Scientist: The target is the addiction module toxin RelE from Cyanophyceae: MKRPVVLTPQTEQDLEKIYDWYEQRNKGLGSEFIRIIDANLSQIQRYPGAHPVVRKNIRRKIIRRFPYALFYIITETQIVIIACLHLKQDLQQQSRLQ

The starting antibody Fv, numbered sequentially along each chain, is: VH: EVQLVESGGGLVQPGKSLKLSCEASGFKLSNFRMHWVRQAPGRGLESVAYISYDGDEKKYADAVKGRFTVSRDNAKNLLFLQMNILKSEDTAMYYCARRRFSTLYWGQGTMVTVSS VL: DIQMTQSPSSLPASLGDRVTINCQASQDTRRRVNWYQQKPGKAPKLLIYYADILADGVPSRFSGSGSGRDSSFTISSLESEDIGSYYCQQSSDYLLTFGPGTKLEIK

Colleague: All structures and binding outcomes here are computed by a structure prediction model, and none is measured experimentally.

Scientist: What happens with heavy-chain Y53->D + light-chain I53->F?

Colleague: Heavy-chain Y53 rests on target P9 and hydrogen-bonds to E12, while light-chain I53 lies against target S31, I34 and R35. Predicted binding is much weaker, with no reliable placement of the antibody. Aspartate may be repelled by target E12, and phenylalanine may be too bulky for the helix surface.

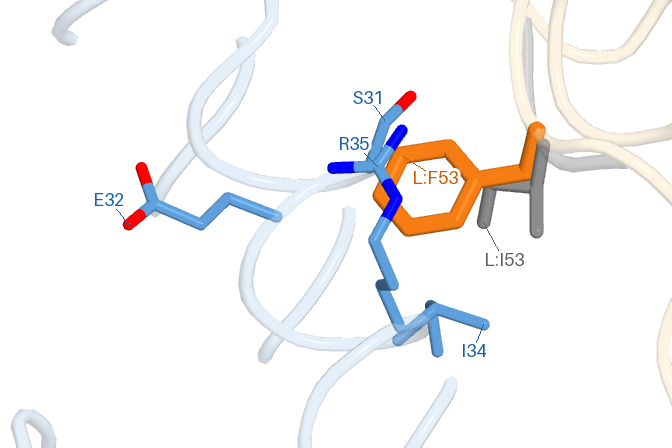
Light-chain I53->F overlaid near target S31, I34 and R35, with the old side chain gray, the new one orange and target residues blue. Dashes in these pictures mark polar contacts in a single prediction; the discussion ignores those that don't recur across predictions.

Scientist: And heavy-chain F101->K + light-chain Y50->T?

Colleague: F101, in CDR-H3, contacts target L7 and L15, and has a backbone hydrogen bond to E12. Y50, in CDR-L2, covers target Y19 and I34, with a backbone hydrogen bond to S31. Computed binding goes down sharply, and the pose is uncertain. Putting a charge among leucines and removing an aromatic ring could both spoil hydrophobic packing.

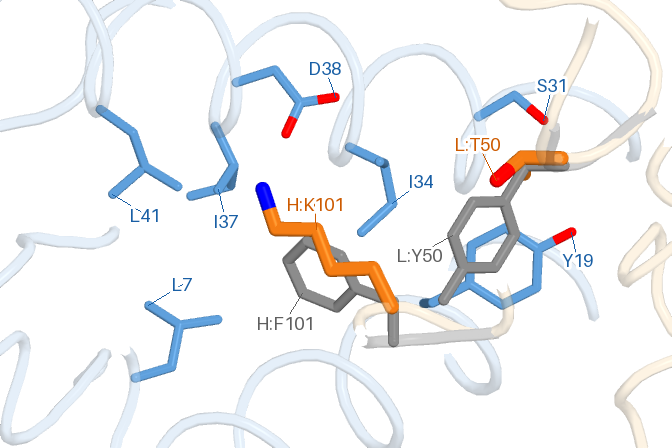
Heavy-chain F101->K + light-chain Y50->T overlaid near target L7, Y19 and I34.

Scientist: What about N31->Y + R100->P, both heavy-chain?

Colleague: N31 only grazes target V6, L7 and P9, as R100 does V5, L7, E12 and L41. The pair is strongly disfavored by the calculation. Y31 gains packing on target T8 and V80, but P100 just brushes E12, and light-chain R30 and R31 lose their backbone hydrogen bonds to target Y19. Proline may distort CDR-H3 and shift the interface.

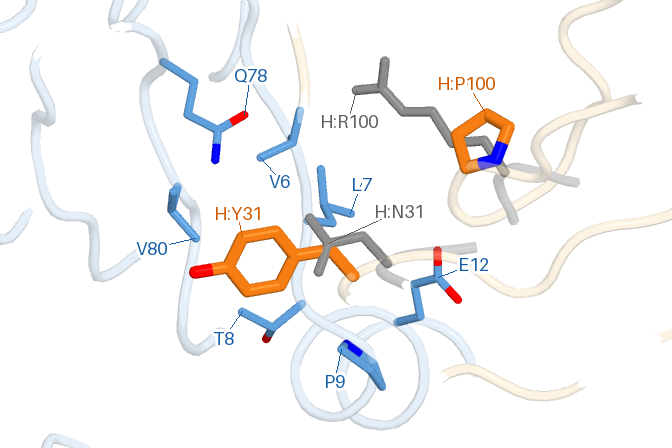
Heavy-chain N31->Y + R100->P with target T8, E12 and V80.

Scientist: How does heavy-chain R100->K + light-chain R32->L fare?

Colleague: R100 has only those glancing contacts. R32, in CDR-L1, forms a salt bridge with target D20, leans on Y19 and hydrogen-bonds to the E16 backbone. Predicted affinity decreases greatly, and no dependable pose emerges. Leucine cannot pair with target D20, a plausible cost, though the heavy-chain mutation may contribute.

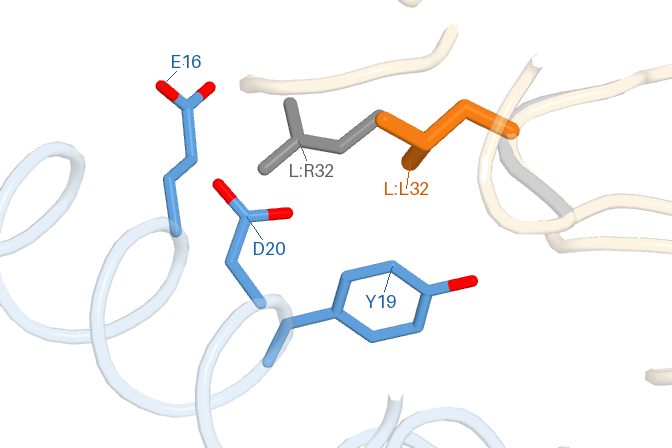
Light-chain R32->L overlaid near target E16, Y19 and D20.

Scientist: And heavy-chain K28->D + light-chain R32->K?

Colleague: K28 skims target Q78, while R32 engages target E16, Y19 and D20. Predicted binding is stronger, making this the best design so far. K32 keeps the Y19 packing and D20 salt bridge, so lysine apparently supplies the charge and reach needed. D28 has no lasting contact. The E16 backbone bond disappears, as do light-chain R31's backbone bond to target Y19 and packing on G28, so the contacts don't explain the gain.

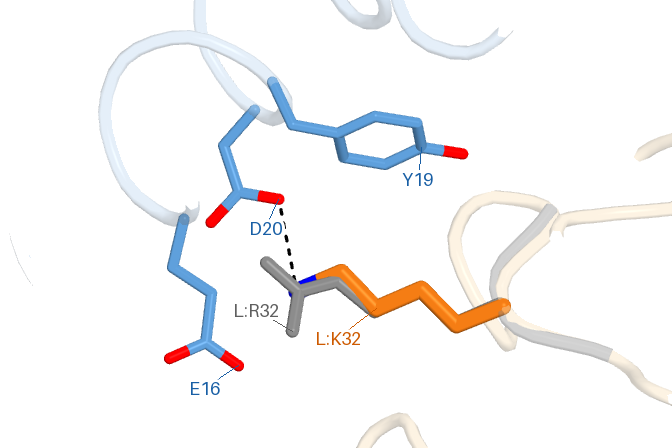
Light-chain R32->K with target E16, Y19 and D20.

Scientist: With those two carried forward, what does light-chain Y49->V + Y50->V do?

Colleague: Framework residue Y49 hydrogen-bonds to target D38, and Y50 covers target Y19 and I34. The variant is computed to be highly unfavorable. V49 loses touch with the target, and V50 retains only the backbone bond to target S31. Heavy-chain F101 picks up target Y19, but the valines are probably too short to replace the tyrosines.

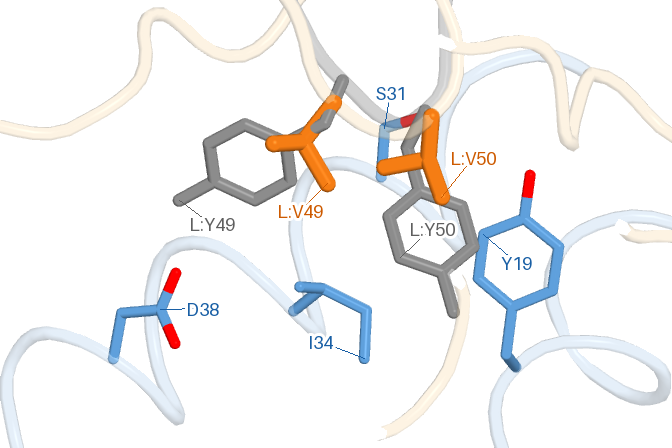
Light-chain Y49->V + Y50->V with target Y19, S31, I34 and D38.

Scientist: What about heavy-chain F101->Y + light-chain Y50->Q?

Colleague: F101 now sits against target L15, still with its backbone bond to E12, and Y50 contacts target Y19, S31 and I34. Computed binding goes down steeply, leaving the docking unresolved. Both mutations make hydrophobic contact sites more polar, which may be the trouble.

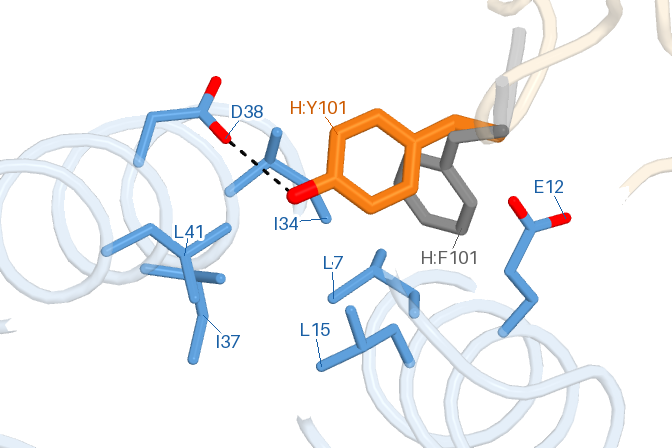
Heavy-chain F101->Y with target L7, E12, L15 and I34.

Scientist: And light-chain R30->Y + R31->A?

Colleague: R30 has a salt bridge to target D20 and a backbone hydrogen bond to Y19. R31 pairs with target E23, packs against it and K27, and hydrogen-bonds to S31. The calculation heavily disfavors this variant and gives no trustworthy complex. Removing two positive charges opposite an acidic helix face is the likely cause.

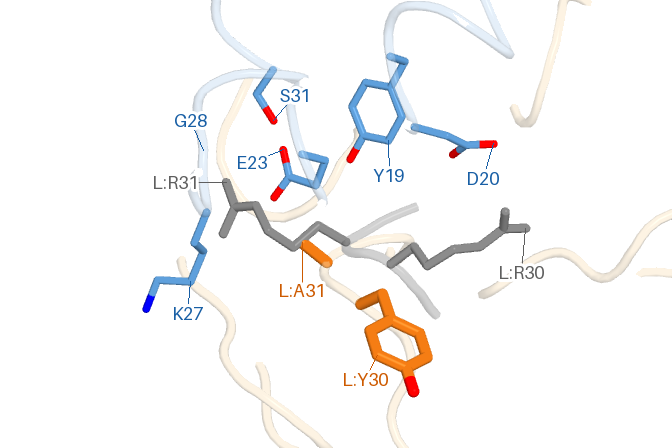
Light-chain R30->Y + R31->A overlaid near target Y19, D20 and E23.

Scientist: What comes of heavy-chain F101->P + light-chain D52->T?

Colleague: F101 contacts target L15 and E12, and D52 forms a salt bridge with target R35. Predicted affinity decreases markedly, with no settled binding geometry. Proline lacks an amide hydrogen and constrains the loop, so it could disrupt the backbone bond to target E12. Threonine's share is unclear.

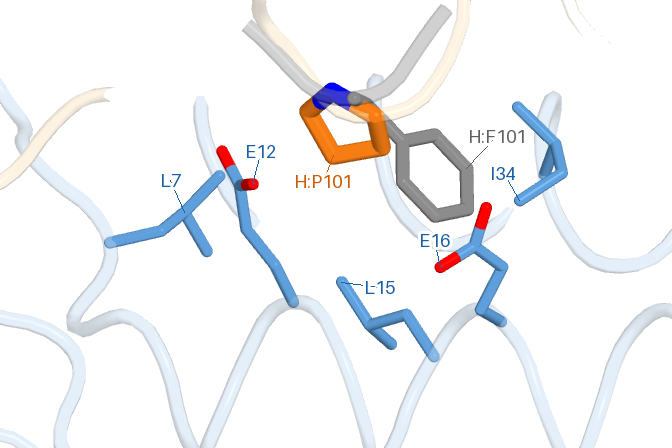
Heavy-chain F101->P overlaid near target L7, E12 and L15.

Scientist: How about heavy-chain N31->R + light-chain Y49->G?

Colleague: N31 lightly brushes target V6, L7 and P9, while Y49 bonds to target D38. Predicted binding is weaker. Heavy-chain R31 packs against target V6, and light-chain R31 regains target G28, but G49 makes no stable contact. Losing the tyrosine probably outweighs those additions.

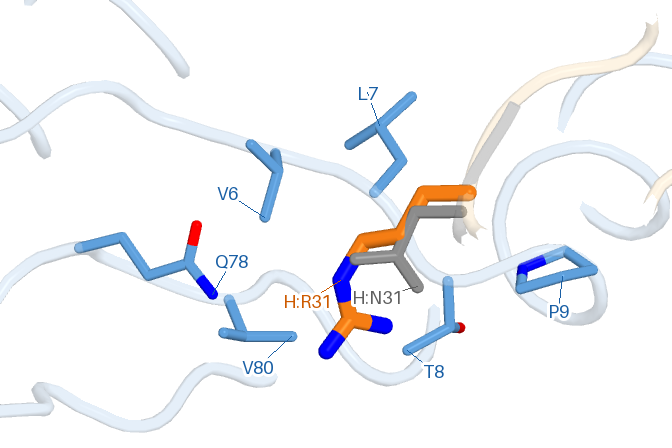
Heavy-chain N31->R with target V6, L7 and P9.

Scientist: And light-chain K32->E + Y50->W?

Colleague: K32 pairs with target D20 and shares target Y19 with Y50, which also contacts S31 and I34. Computed binding goes down a long way, and the antibody docks differently. Both new residues hydrogen-bond to target S31, and W50 packs on S31 and R35, but E32 ends up near the like charge of target E23. Repulsion from the acidic patch may drive the move, perhaps helped by tryptophan's bulk.

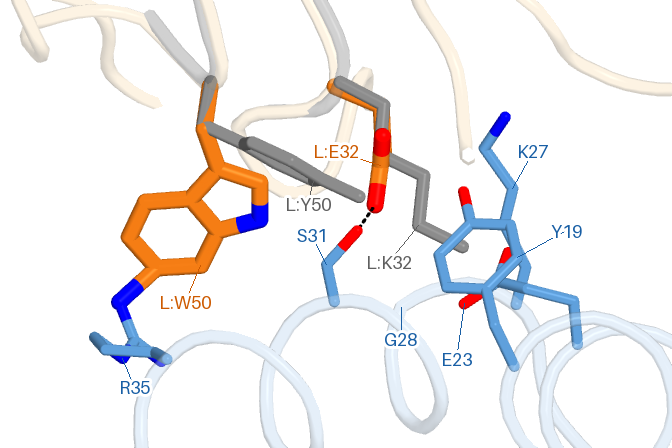
Light-chain K32->E + Y50->W overlaid near target E23, S31 and R35.

Scientist: What about light-chain K32->D + D52->N?

Colleague: Each holds a salt bridge, K32 with target D20 and D52 with target R35. This is computed to be very unfavorable, and the binding orientation changes. D32 hydrogen-bonds to target S31, while N52 has no persistent partner. Again, a negative charge at light-chain 32 seems ill suited to the acidic helix.

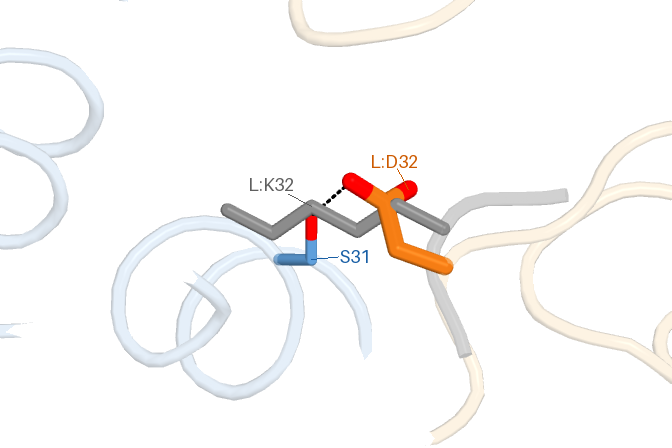
Light-chain K32->D overlaid near target S31.

Scientist: How does heavy-chain S30->R + light-chain Y49->F do?

Colleague: S30 hardly reaches target P9, and Y49 hydrogen-bonds to target D38. Predicted binding is far weaker. Heavy-chain R30 finds no regular contact, and F49 merely grazes target I34 and D38. Since phenylalanine keeps the ring, this suggests the hydroxyl matters, although the arginine could also be harmful.

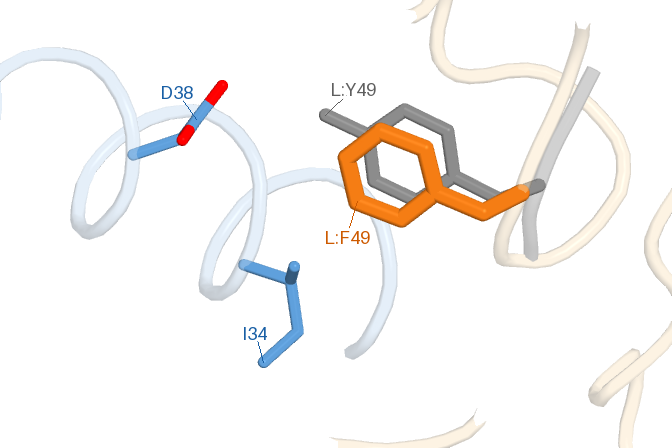
Light-chain Y49->F with target I34 and D38.

Scientist: And heavy-chain F101->L + light-chain D52->K?

Colleague: F101 contacts target L15 and E12, while D52 pairs with target R35. Predicted affinity is essentially unchanged, so neither mutation is kept. L101 preserves the backbone bond and nestles against target L7, E12, L15 and E16. K52 trades the salt bridge for packing on target S31, and light-chain R31 loses its hydrogen bond to that serine. Both mutations may be neutral, or their effects may cancel.

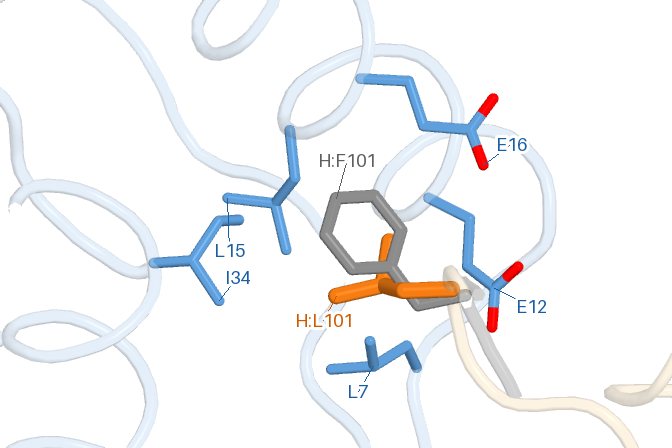
Heavy-chain F101->L with target L7, E12, L15 and E16.

Scientist: What happens with heavy-chain S30->V + light-chain K32->Y?

Colleague: S30 is only marginally near target P9, whereas K32 engages target Y19 and D20. The variant is strongly disfavored by the calculation, and its placement is unreliable. Tyrosine cannot form the salt bridge, consistent with light-chain 32 needing a positive charge.

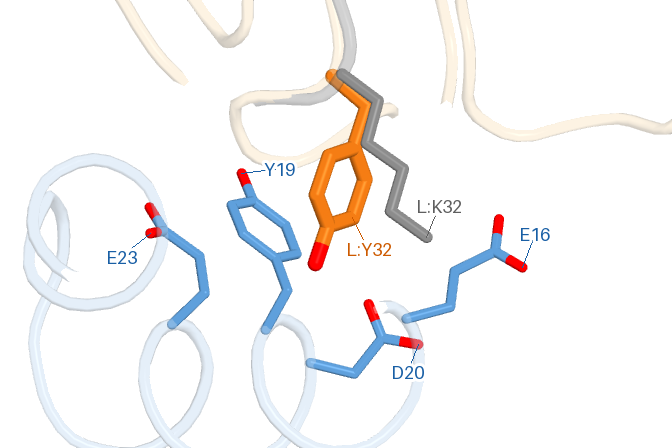
Light-chain K32->Y overlaid near target Y19, D20 and E23.

Scientist: What about heavy-chain Y53->N + R100->M?

Colleague: Y53 rests on target P9 and bonds to E12, and R100 skirts target V5, L7, E12 and L41. Computed binding goes down substantially. N53 keeps the P9 packing but loses the hydrogen bond, and M100 only brushes target L7 and E12. The loss of a bond and a positive charge around that glutamate may be responsible.

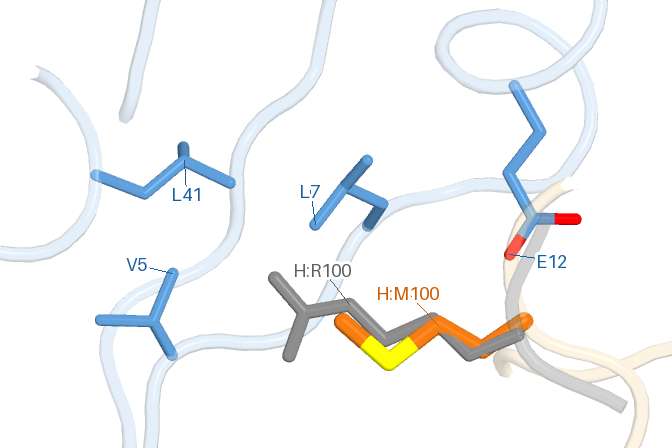
Heavy-chain R100->M with target V5, L7, E12 and L41.

Scientist: And light-chain I53->L + S91->G?

Colleague: I53 lies against target S31, I34 and R35, while S91, in CDR-L3, has no consistent target contact. Predicted affinity increases, so this becomes the best design so far. L53 covers the same residues, and G91 stays out of contact. Light-chain R31 regains target G28, while D52 loses its salt bridge to target R35. Leucine's shape or glycine's flexibility might ease the fit, but the contacts offer no clear explanation.

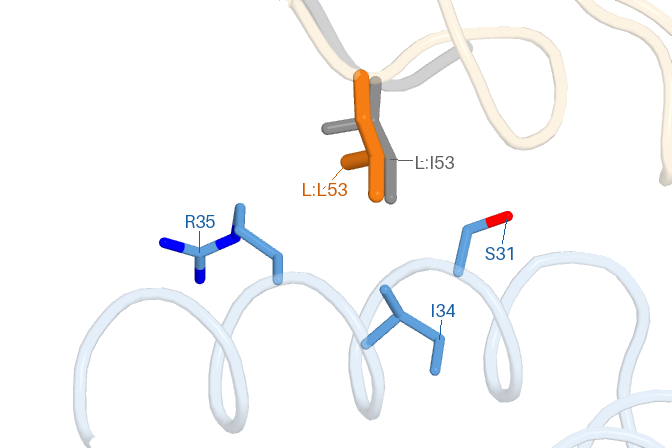
Light-chain I53->L with target S31, I34 and R35.

Scientist: Building on that, what does heavy-chain N31->Y + F101->L do?

Colleague: N31 glances off target V6 through P9 and E12. In this design F101 contacts target L7, E12, L15 and E16, and has its backbone bond. The pair is computed to be favorable and is kept. Y31 packs against target V6, T8 and V80, while L101 retains all but the L7 contact. Heavy-chain F32 gains target V6, heavy-chain R100 gains L7, and light-chain R31 gains K27. Broader coverage of the target's strands probably helps. Both mutations appeared earlier with other partners and no predicted gain, which suggests those partners masked a benefit, though neither is isolated here.

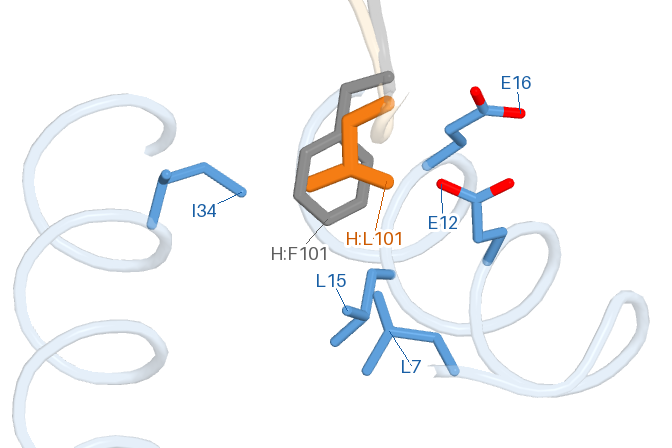
Heavy-chain F101->L with target L7, E12, L15 and E16.

Scientist: Which design is best overall?

Colleague: That last one, with predicted binding much stronger than at the start and a confidently modelled interface. It carries heavy-chain K28->D + N31->Y + F101->L and light-chain R32->K + I53->L + S91->G: VH: EVQLVESGGGLVQPGKSLKLSCEASGFDLSYFRMHWVRQAPGRGLESVAYISYDGDEKKYADAVKGRFTVSRDNAKNLLFLQMNILKSEDTAMYYCARRRLSTLYWGQGTMVTVSS VL: DIQMTQSPSSLPASLGDRVTINCQASQDTRRKVNWYQQKPGKAPKLLIYYADLLADGVPSRFSGSGSGRDSSFTISSLESEDIGSYYCQQGSDYLLTFGPGTKLEIK

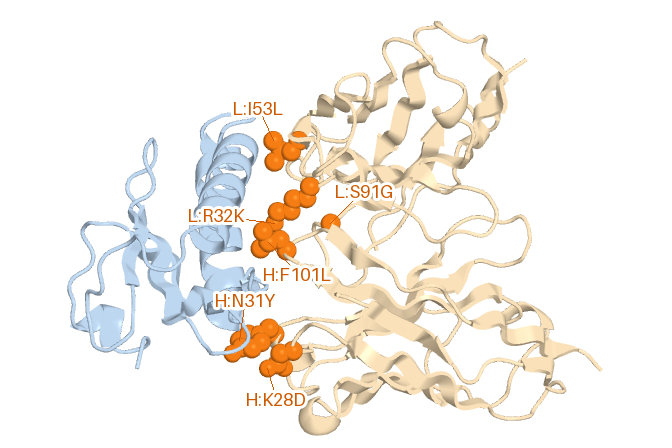
The final complex, with the target pale blue, the binder pale orange and the changed side chains as orange spheres.

Scientist: What does this target want from a binder?

Colleague: The predictions favor positive charges along its acidic helix: heavy-chain R33 opposite target E12 and E16, light-chain R30 and K32 opposite D20, and light-chain R31 opposite E23.

They also favor nonpolar packing, with leucine or phenylalanine at heavy-chain 101 against target L15, light-chain Y50 over target Y19 and I34, and an aliphatic residue at light-chain 53. Heavy-chain Y31 extends coverage to the target's strands, where heavy-chain R100 packs on L7 and hydrogen-bonds to the V5 backbone. Tyrosines at heavy-chain 53 and light-chain 49 supply hydroxyls for target E12 and D38. The salt bridge to target R35 appears dispensable.

The calculations argue against acidic or uncharged residues at light-chain 32, proline at heavy-chain 100 or 101, polar side chains at heavy-chain 101, and replacing the tyrosines at heavy-chain 53 or light-chain 49 and 50. Because every variant pairs two mutations, these single-position preferences remain inferences.